The target is glutaredoxin from Sinobacterium.

Target sequence: MLKITLYSADKCPHCKSAKAFLKQRKLAFVELNVDRNRRAAKELQRLGARGLPFIVIGQQSLSGFDVKKLERMIASQQR

Starting binder: SSAEEFEAFFRAQGYSPAEIEALRERFGSLEKFEAFLREQGFSDEKIRAMREQYGIENAEDHREFLYSNADAGSAEEFIEWLLRALQ

A model of the two together, with the target as the first chain:
């Protein structure tokens, strides 16, 4: 099973797009809102994210919402 | 109160009173949430790791986690979605 974590915030228009992308593909994910979750905010900084949404898929991660990059990440993890 | 907030939140998501009670029995407190995960076959070690990974140290963290992950659909669909995401 592909393990996906999405880091989001209260005001993040691209986060809605990222969630819609994952839901449309029926990919389950855990959402962590950095404005509402102290540990997630610290982890986001530790991971070196350059912005939101920050999406972790298995051992890979992506700063920002990019459909083609997400598709490649998902494909590489689904063996 | 937190109970009133729970009900208001899920009512706004479109859940019926019966569905809200079903969610409350499973997710209404951190204790209930962990008991439900154990019923689903999660080991104590997996539950502790999940709580550490997702920053769920206390009741407030649990509520914020639950509300951040709630989404449209029936109560059963939400439960199934969350269980898949936590695997």

All structures and binding effects here are model predictions, so experiments might show something different.

## Design 1: F65→V and N69→Y

In binder helix 5, F65 rests against the target's V30 and L32, while N69 touches target E31 and hydrogen-bonds to its backbone. Relative to the starting binder, our first parent, predicted affinity is sharply lowered. No reliable bound pose emerges. Valine probably covers less of the hydrophobic patch, and tyrosine may break the hydrogen bond, but the two effects can't be separated.

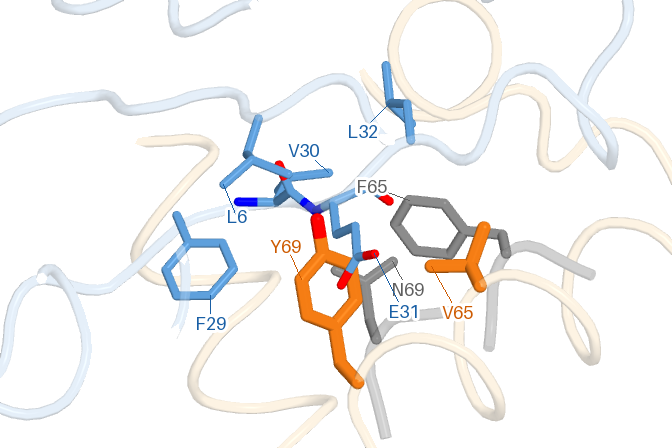
N69→Y and F65→V laid onto the parent's pose, with old side chains gray, new ones orange, and target residues including V30, E31 and L32 blue. These views use one predicted model apiece and draw its polar contacts as dashes; the text goes by what most predictions agree on, which may be fewer bonds.

## Design 2: Y54→W

Y54, in helix 4, also sits on target V30 and L32, and its backbone hydrogen-bonds to target N37. What tryptophan produces here is much weaker predicted binding. The binder can't be placed with confidence, perhaps because the larger ring doesn't fit the space tyrosine occupies.

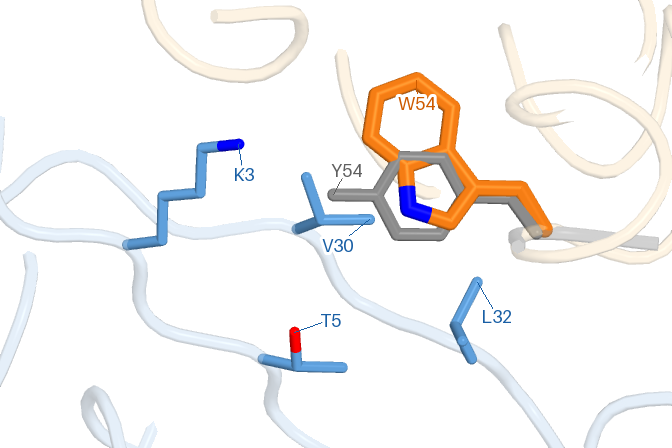
Y54→W with target K3, T5, V30 and L32.

## Design 3: E52→K

E52, in helix 4, holds target R39 through a salt bridge and a backbone hydrogen bond. With the charge reversed, modelled binding goes down. K52 keeps no lasting contact, as you might expect of a lysine facing an arginine. Binder E57 pairs with R39 instead, which may cushion the loss.

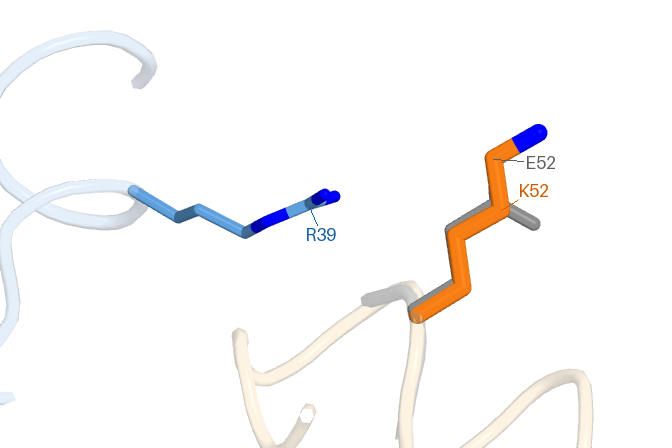
E52→K with target R39.

## Design 4: E64→R

Consider arginine in place of E64, which lies against target R36 from helix 5. Computed affinity falls far below the parent's, and the pose becomes uncertain. The likely problem is a positive side chain brought up to a stretch of target already carrying R36, R38 and R39.

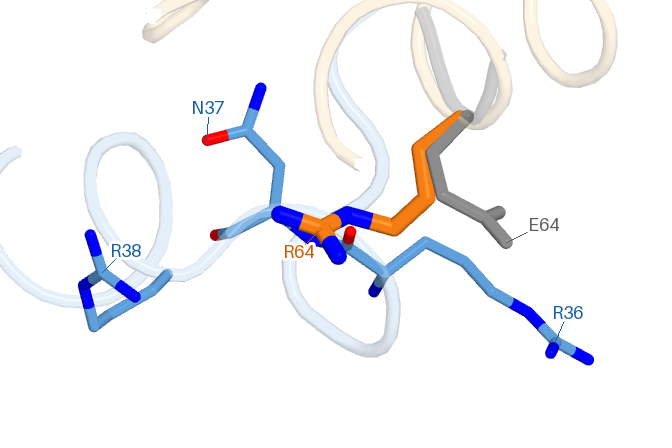
E64→R laid onto the parent's pose, with target R36, N37 and R38.

## Design 5: Y54→E

This change swaps the ring covering target V30 and L32 for an acid. It produces far weaker predicted binding, with no dependable pose. A carboxylate is costly to bury against hydrophobic side chains. Taken with the tryptophan result, this suggests the site cares about both shape and nonpolar surface.

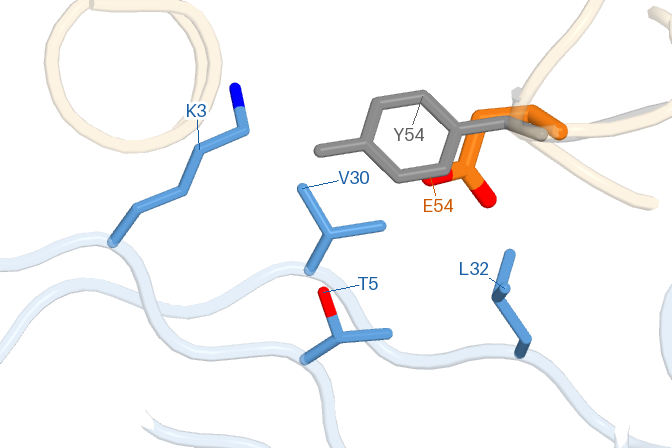
Y54→E laid onto the parent's pose, with target K3, T5, V30 and L32.

## Design 6: R24→K and Q53→E

R24, in binder helix 2, has no persistent target contact, and Q53, in helix 4, only grazes target K3 and T5. With both changed, predicted binding goes up. E53 now forms a salt bridge with K3, while K24 stays unengaged. The new charge pair is the plausible explanation, though neither change is tested alone. This design becomes the parent.

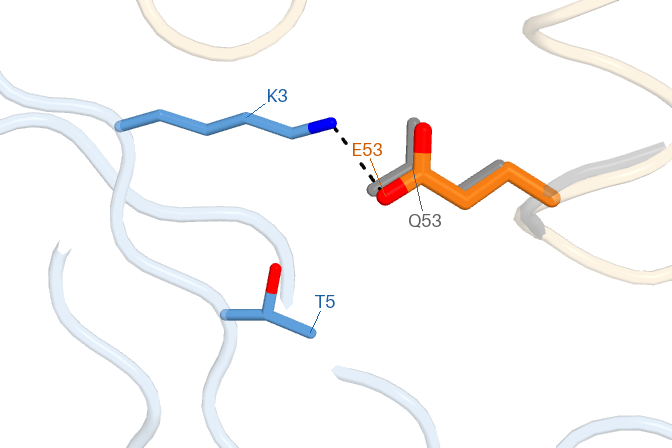
Q53→E with target K3 and T5.

## Design 7: E53→R and D71→A

Consider replacing two salt-bridging acids: E53, paired with target K3, and the loop residue D71, paired with target K23. Expected affinity is greatly lowered, and no convincing complex forms. Arginine probably repels K3, and alanine has no charge to offer K23, so either could contribute.

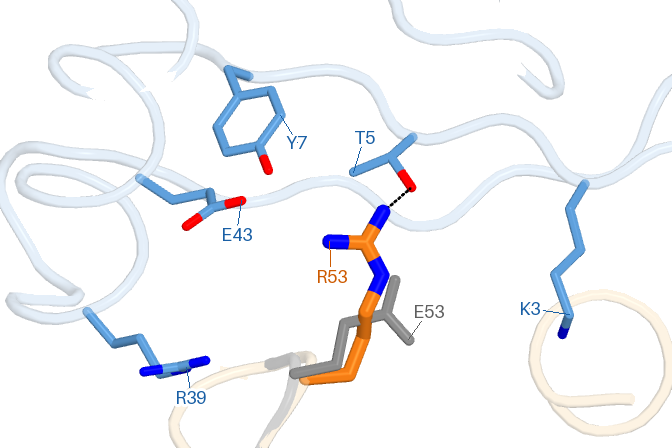
E53→R with target residues including K3, T5 and R39.

## Design 8: L66→I

L66 sits in binder helix 5, next to F65, without any regular contact with the target. What isoleucine produces is tighter predicted binding. I66 doesn't engage the target either, so the contacts don't explain the gain. Its different branching might adjust how the helix packs within the binder. The new parent carries this change along with K24 and E53.

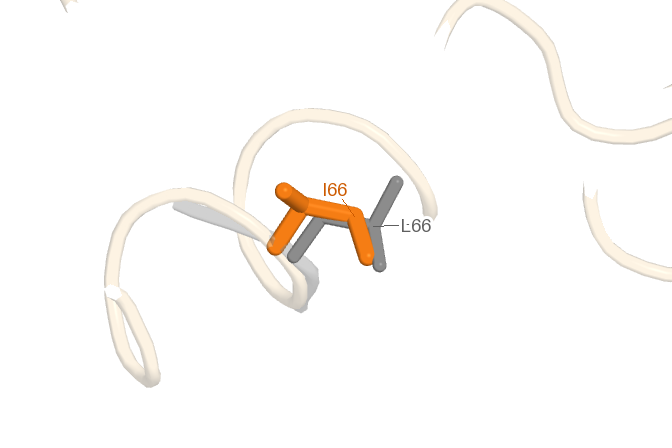
L66→I, with no target residue close enough to draw.

## Design 9: N69→M

Here the amide that hydrogen-bonds to the backbone of target E31 gives way to a nonpolar side chain. Modelled binding goes down steeply. M69 leans on target V30 instead, and the interface shifts. Binder E52 and Y54 lose their backbone hydrogen bonds, and A85 leaves target A28, while binder F9, E60 and E64 pick up target R36, R38 and N37, respectively. The N69 hydrogen bond seems to keep the whole binder in register.

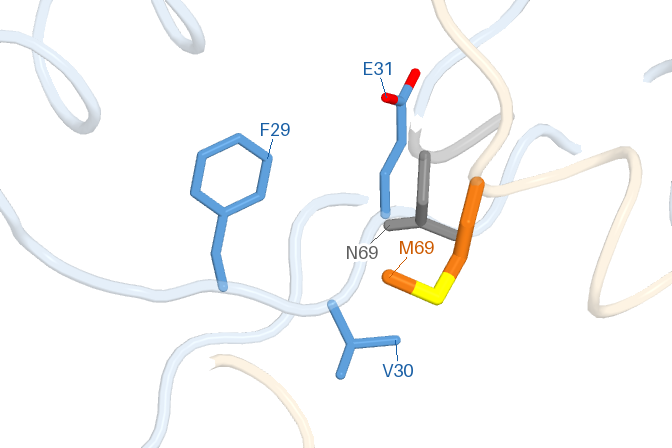
N69→M with target F29, V30 and E31.

## Design 10: L37→F and S68→A

Consider two peripheral binder positions: L37 in helix 3 has no stable target contact, and S68 in helix 5 just brushes target E31 and N33. Predicted affinity is much lower than the parent's. Both new residues keep the same minimal involvement, though binder W81 loses a contact with target K26. That hardly accounts for the drop, and disturbed packing inside the binder is only a guess.

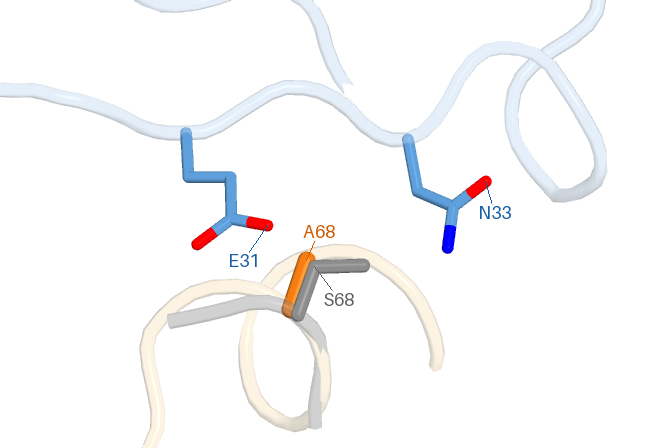
S68→A with target E31 and N33.

## Design 11: E53→R and N69→M

In the parent, E53 pairs with target K3 and N69 bonds to the backbone of target E31. Changing both produces much weaker computed binding. R53 scarcely reaches K3, M69 moves onto target V30, and binder E52 and Y54 again lose their backbone hydrogen bonds. The resemblance to design 9 suggests methionine is enough to cause this, leaving arginine's share unclear.

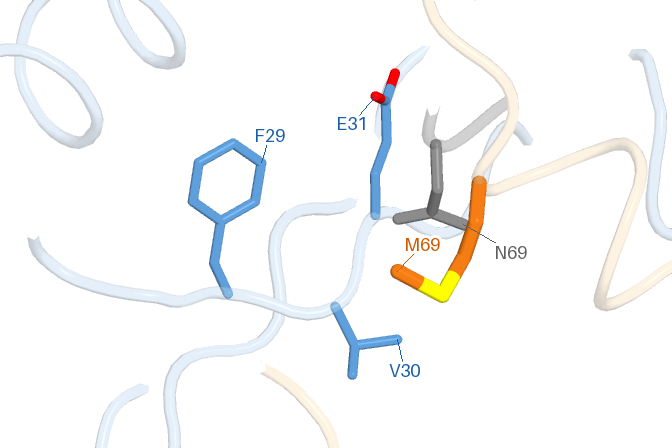
N69→M in the double change, with target F29, V30 and E31.

## Design 12: D71→F and R84→E

D71 makes the salt bridge to target K23, and R84, in helix 6, lightly touches target A28. For this pair, predicted binding goes down a long way, with no trustworthy pose to inspect. Phenylalanine can't replace the charge pair, which makes it a reasonable suspect, but the reversal at 84 may matter too.

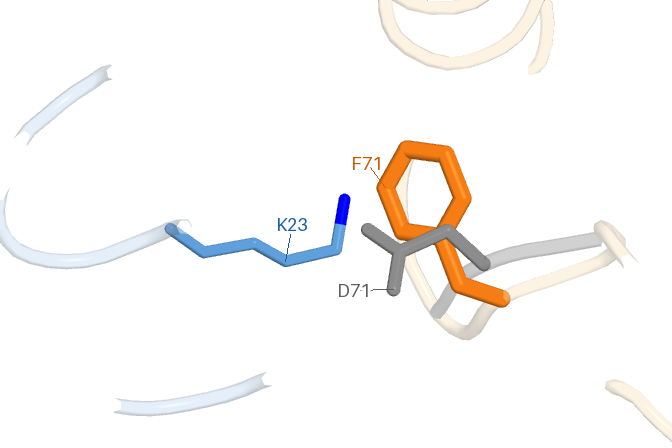
D71→F laid onto the parent's pose, with target K23.

## Design 13: A85→G

Consider removing the methyl group that helix 6 tucks against target A28 and F29. Modelled affinity is neither appreciably raised nor lowered. G85 only skims those residues and V30, so the methyl apparently adds little. The parent keeps alanine.

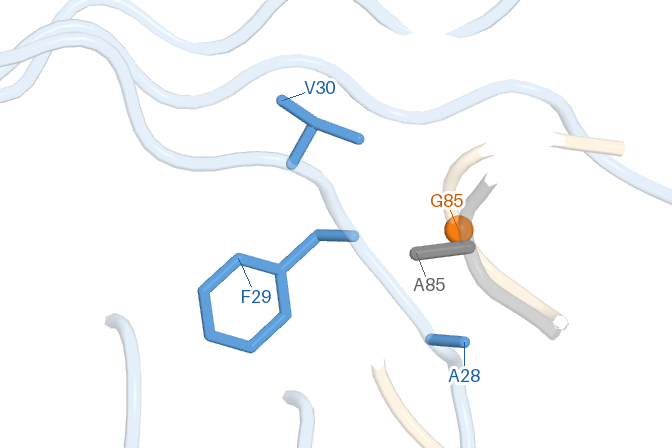
A85→G with target A28, F29 and V30.

## Design 14: E64→Y and N69→K

Both changes are in helix 5, where E64 meets target R36 and N69 bonds to the backbone of target E31. They produce far weaker predicted binding and an unresolved pose. Removing an acid and adding a base probably suits this basic surface poorly, and lysine is unlikely to copy asparagine's hydrogen-bond geometry.

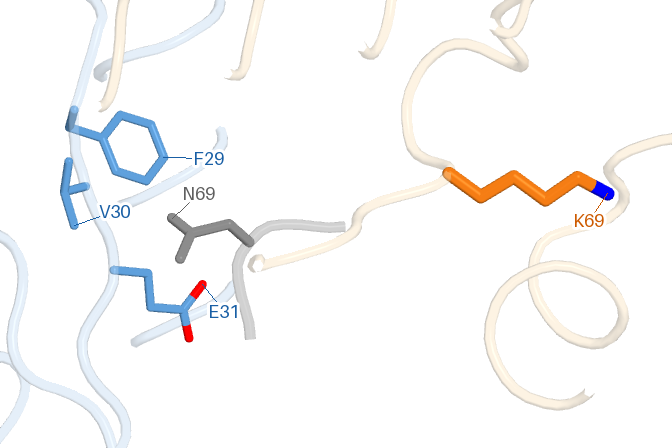
N69→K laid onto the parent's pose, with target F29, V30 and E31.

## Design 15: G55→N

G55, in the loop after helix 4, makes only glancing contact with target N37 and R39. With asparagine there, expected binding goes down sharply. N55 presses on R39, and binder E57 and D61 form salt bridges to it, but the backbone hydrogen bonds from E52 and Y54 disappear. Glycine may allow the close approach or backbone shape those bonds need, and the extra charge pairs evidently don't compensate.

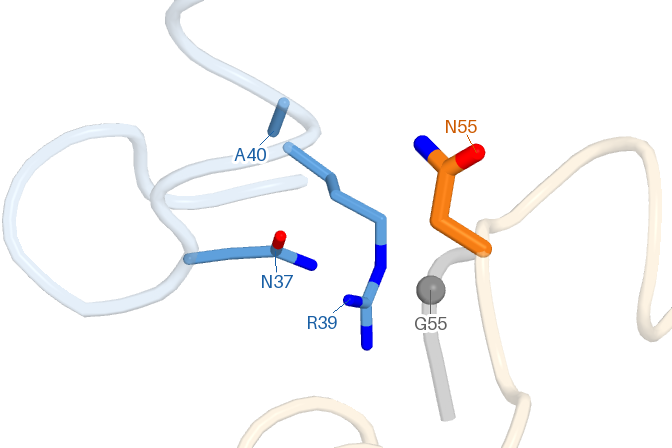
G55→N with target N37, R39 and A40.

## Design 16: E64→Y and W81→R

Consider changing E64, which touches target R36, together with W81 in helix 6, whose ring spans target K23 and K26 through F29. Predicted affinity is heavily reduced, and no clear binding mode remains. Arginine would trade a broad aromatic surface for a positive charge near two lysines, although losing E64 could also be responsible.

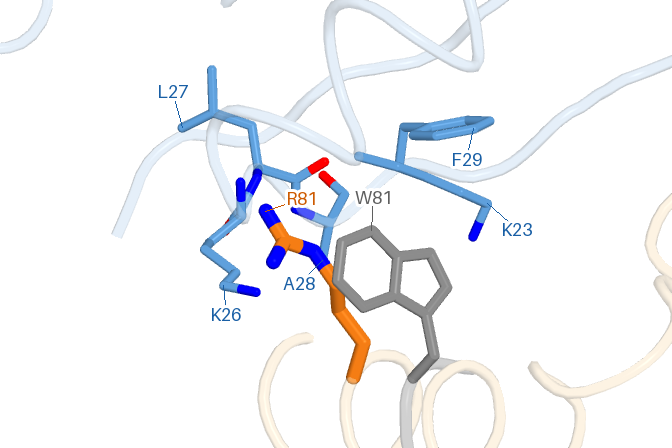
W81→R laid onto the parent's pose, with target K23, K26, L27, A28 and F29.

## Design 17: Y54→F and A85→Q

Y54 covers target V30 and L32, and A85 nestles against target A28 and F29. What these changes produce is much weaker modelled binding, without a well-defined pose. The tyrosine hydroxyl may matter, or glutamine may be too large for position 85. This design can't distinguish the two.

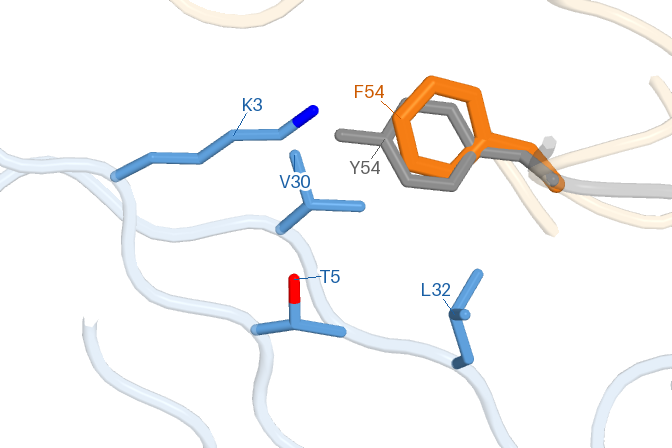
Y54→F with target K3, T5, V30 and L32.

## Design 18: E64→D and A85→R

One change shortens the acid lying against target R36, and the other puts a long cation where alanine meets target A28 and F29. Predicted binding goes down markedly, and the binder's placement is unreliable. Crowding at 85 would fit the glycine and glutamine results, but aspartate's shorter reach could also hurt.

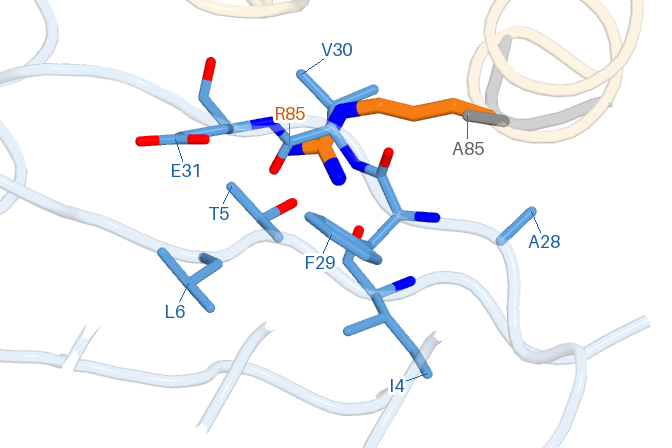
A85→R laid onto the parent's pose, with target residues including A28, F29 and V30.

## The best design and what the target wants

Design 8 is the best overall. It carries R24→K, Q53→E and L66→I, has a confidently modelled interface, and is predicted to bind far better than the starting binder.

Final sequence: SSAEEFEAFFRAQGYSPAEIEALKERFGSLEKFEAFLREQGFSDEKIRAMREEYGIENAEDHREFIYSNADAGSAEEFIEWLLRALQ

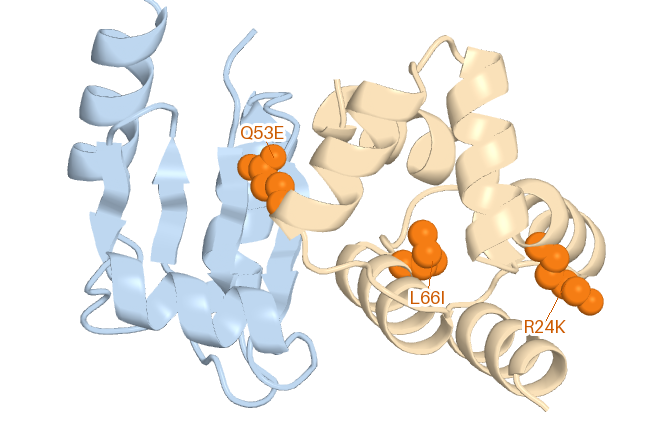
The final complex, with the target pale blue, the binder pale orange, and side chains that differ from the start as orange spheres.

The predictions favor aromatic cover for the target's exposed strand and the loop before it: binder Y54 and F65 over V30 and L32, and W81 across K23 and K26 through F29. Only Y54 is probed alone among these, and neither a larger ring nor an acid substitutes. The predictions also favor precise hydrogen bonds, with asparagine at 69 reaching the backbone of target E31, and glycine at 55 apparently letting the backbone of E52 and Y54 reach target R39 and N37.

Around that core, the favored binder sets acids against the target's bases: E53 with K3, D71 with K23, E64 by R36 and E52 by R39. Isoleucine is preferred to leucine at 66, for reasons the contacts don't show, and position 85 is safest kept small. On this evidence, avoid positive charges at the acidic positions, and avoid changes that gain side-chain contacts at the cost of the backbone hydrogen bonds.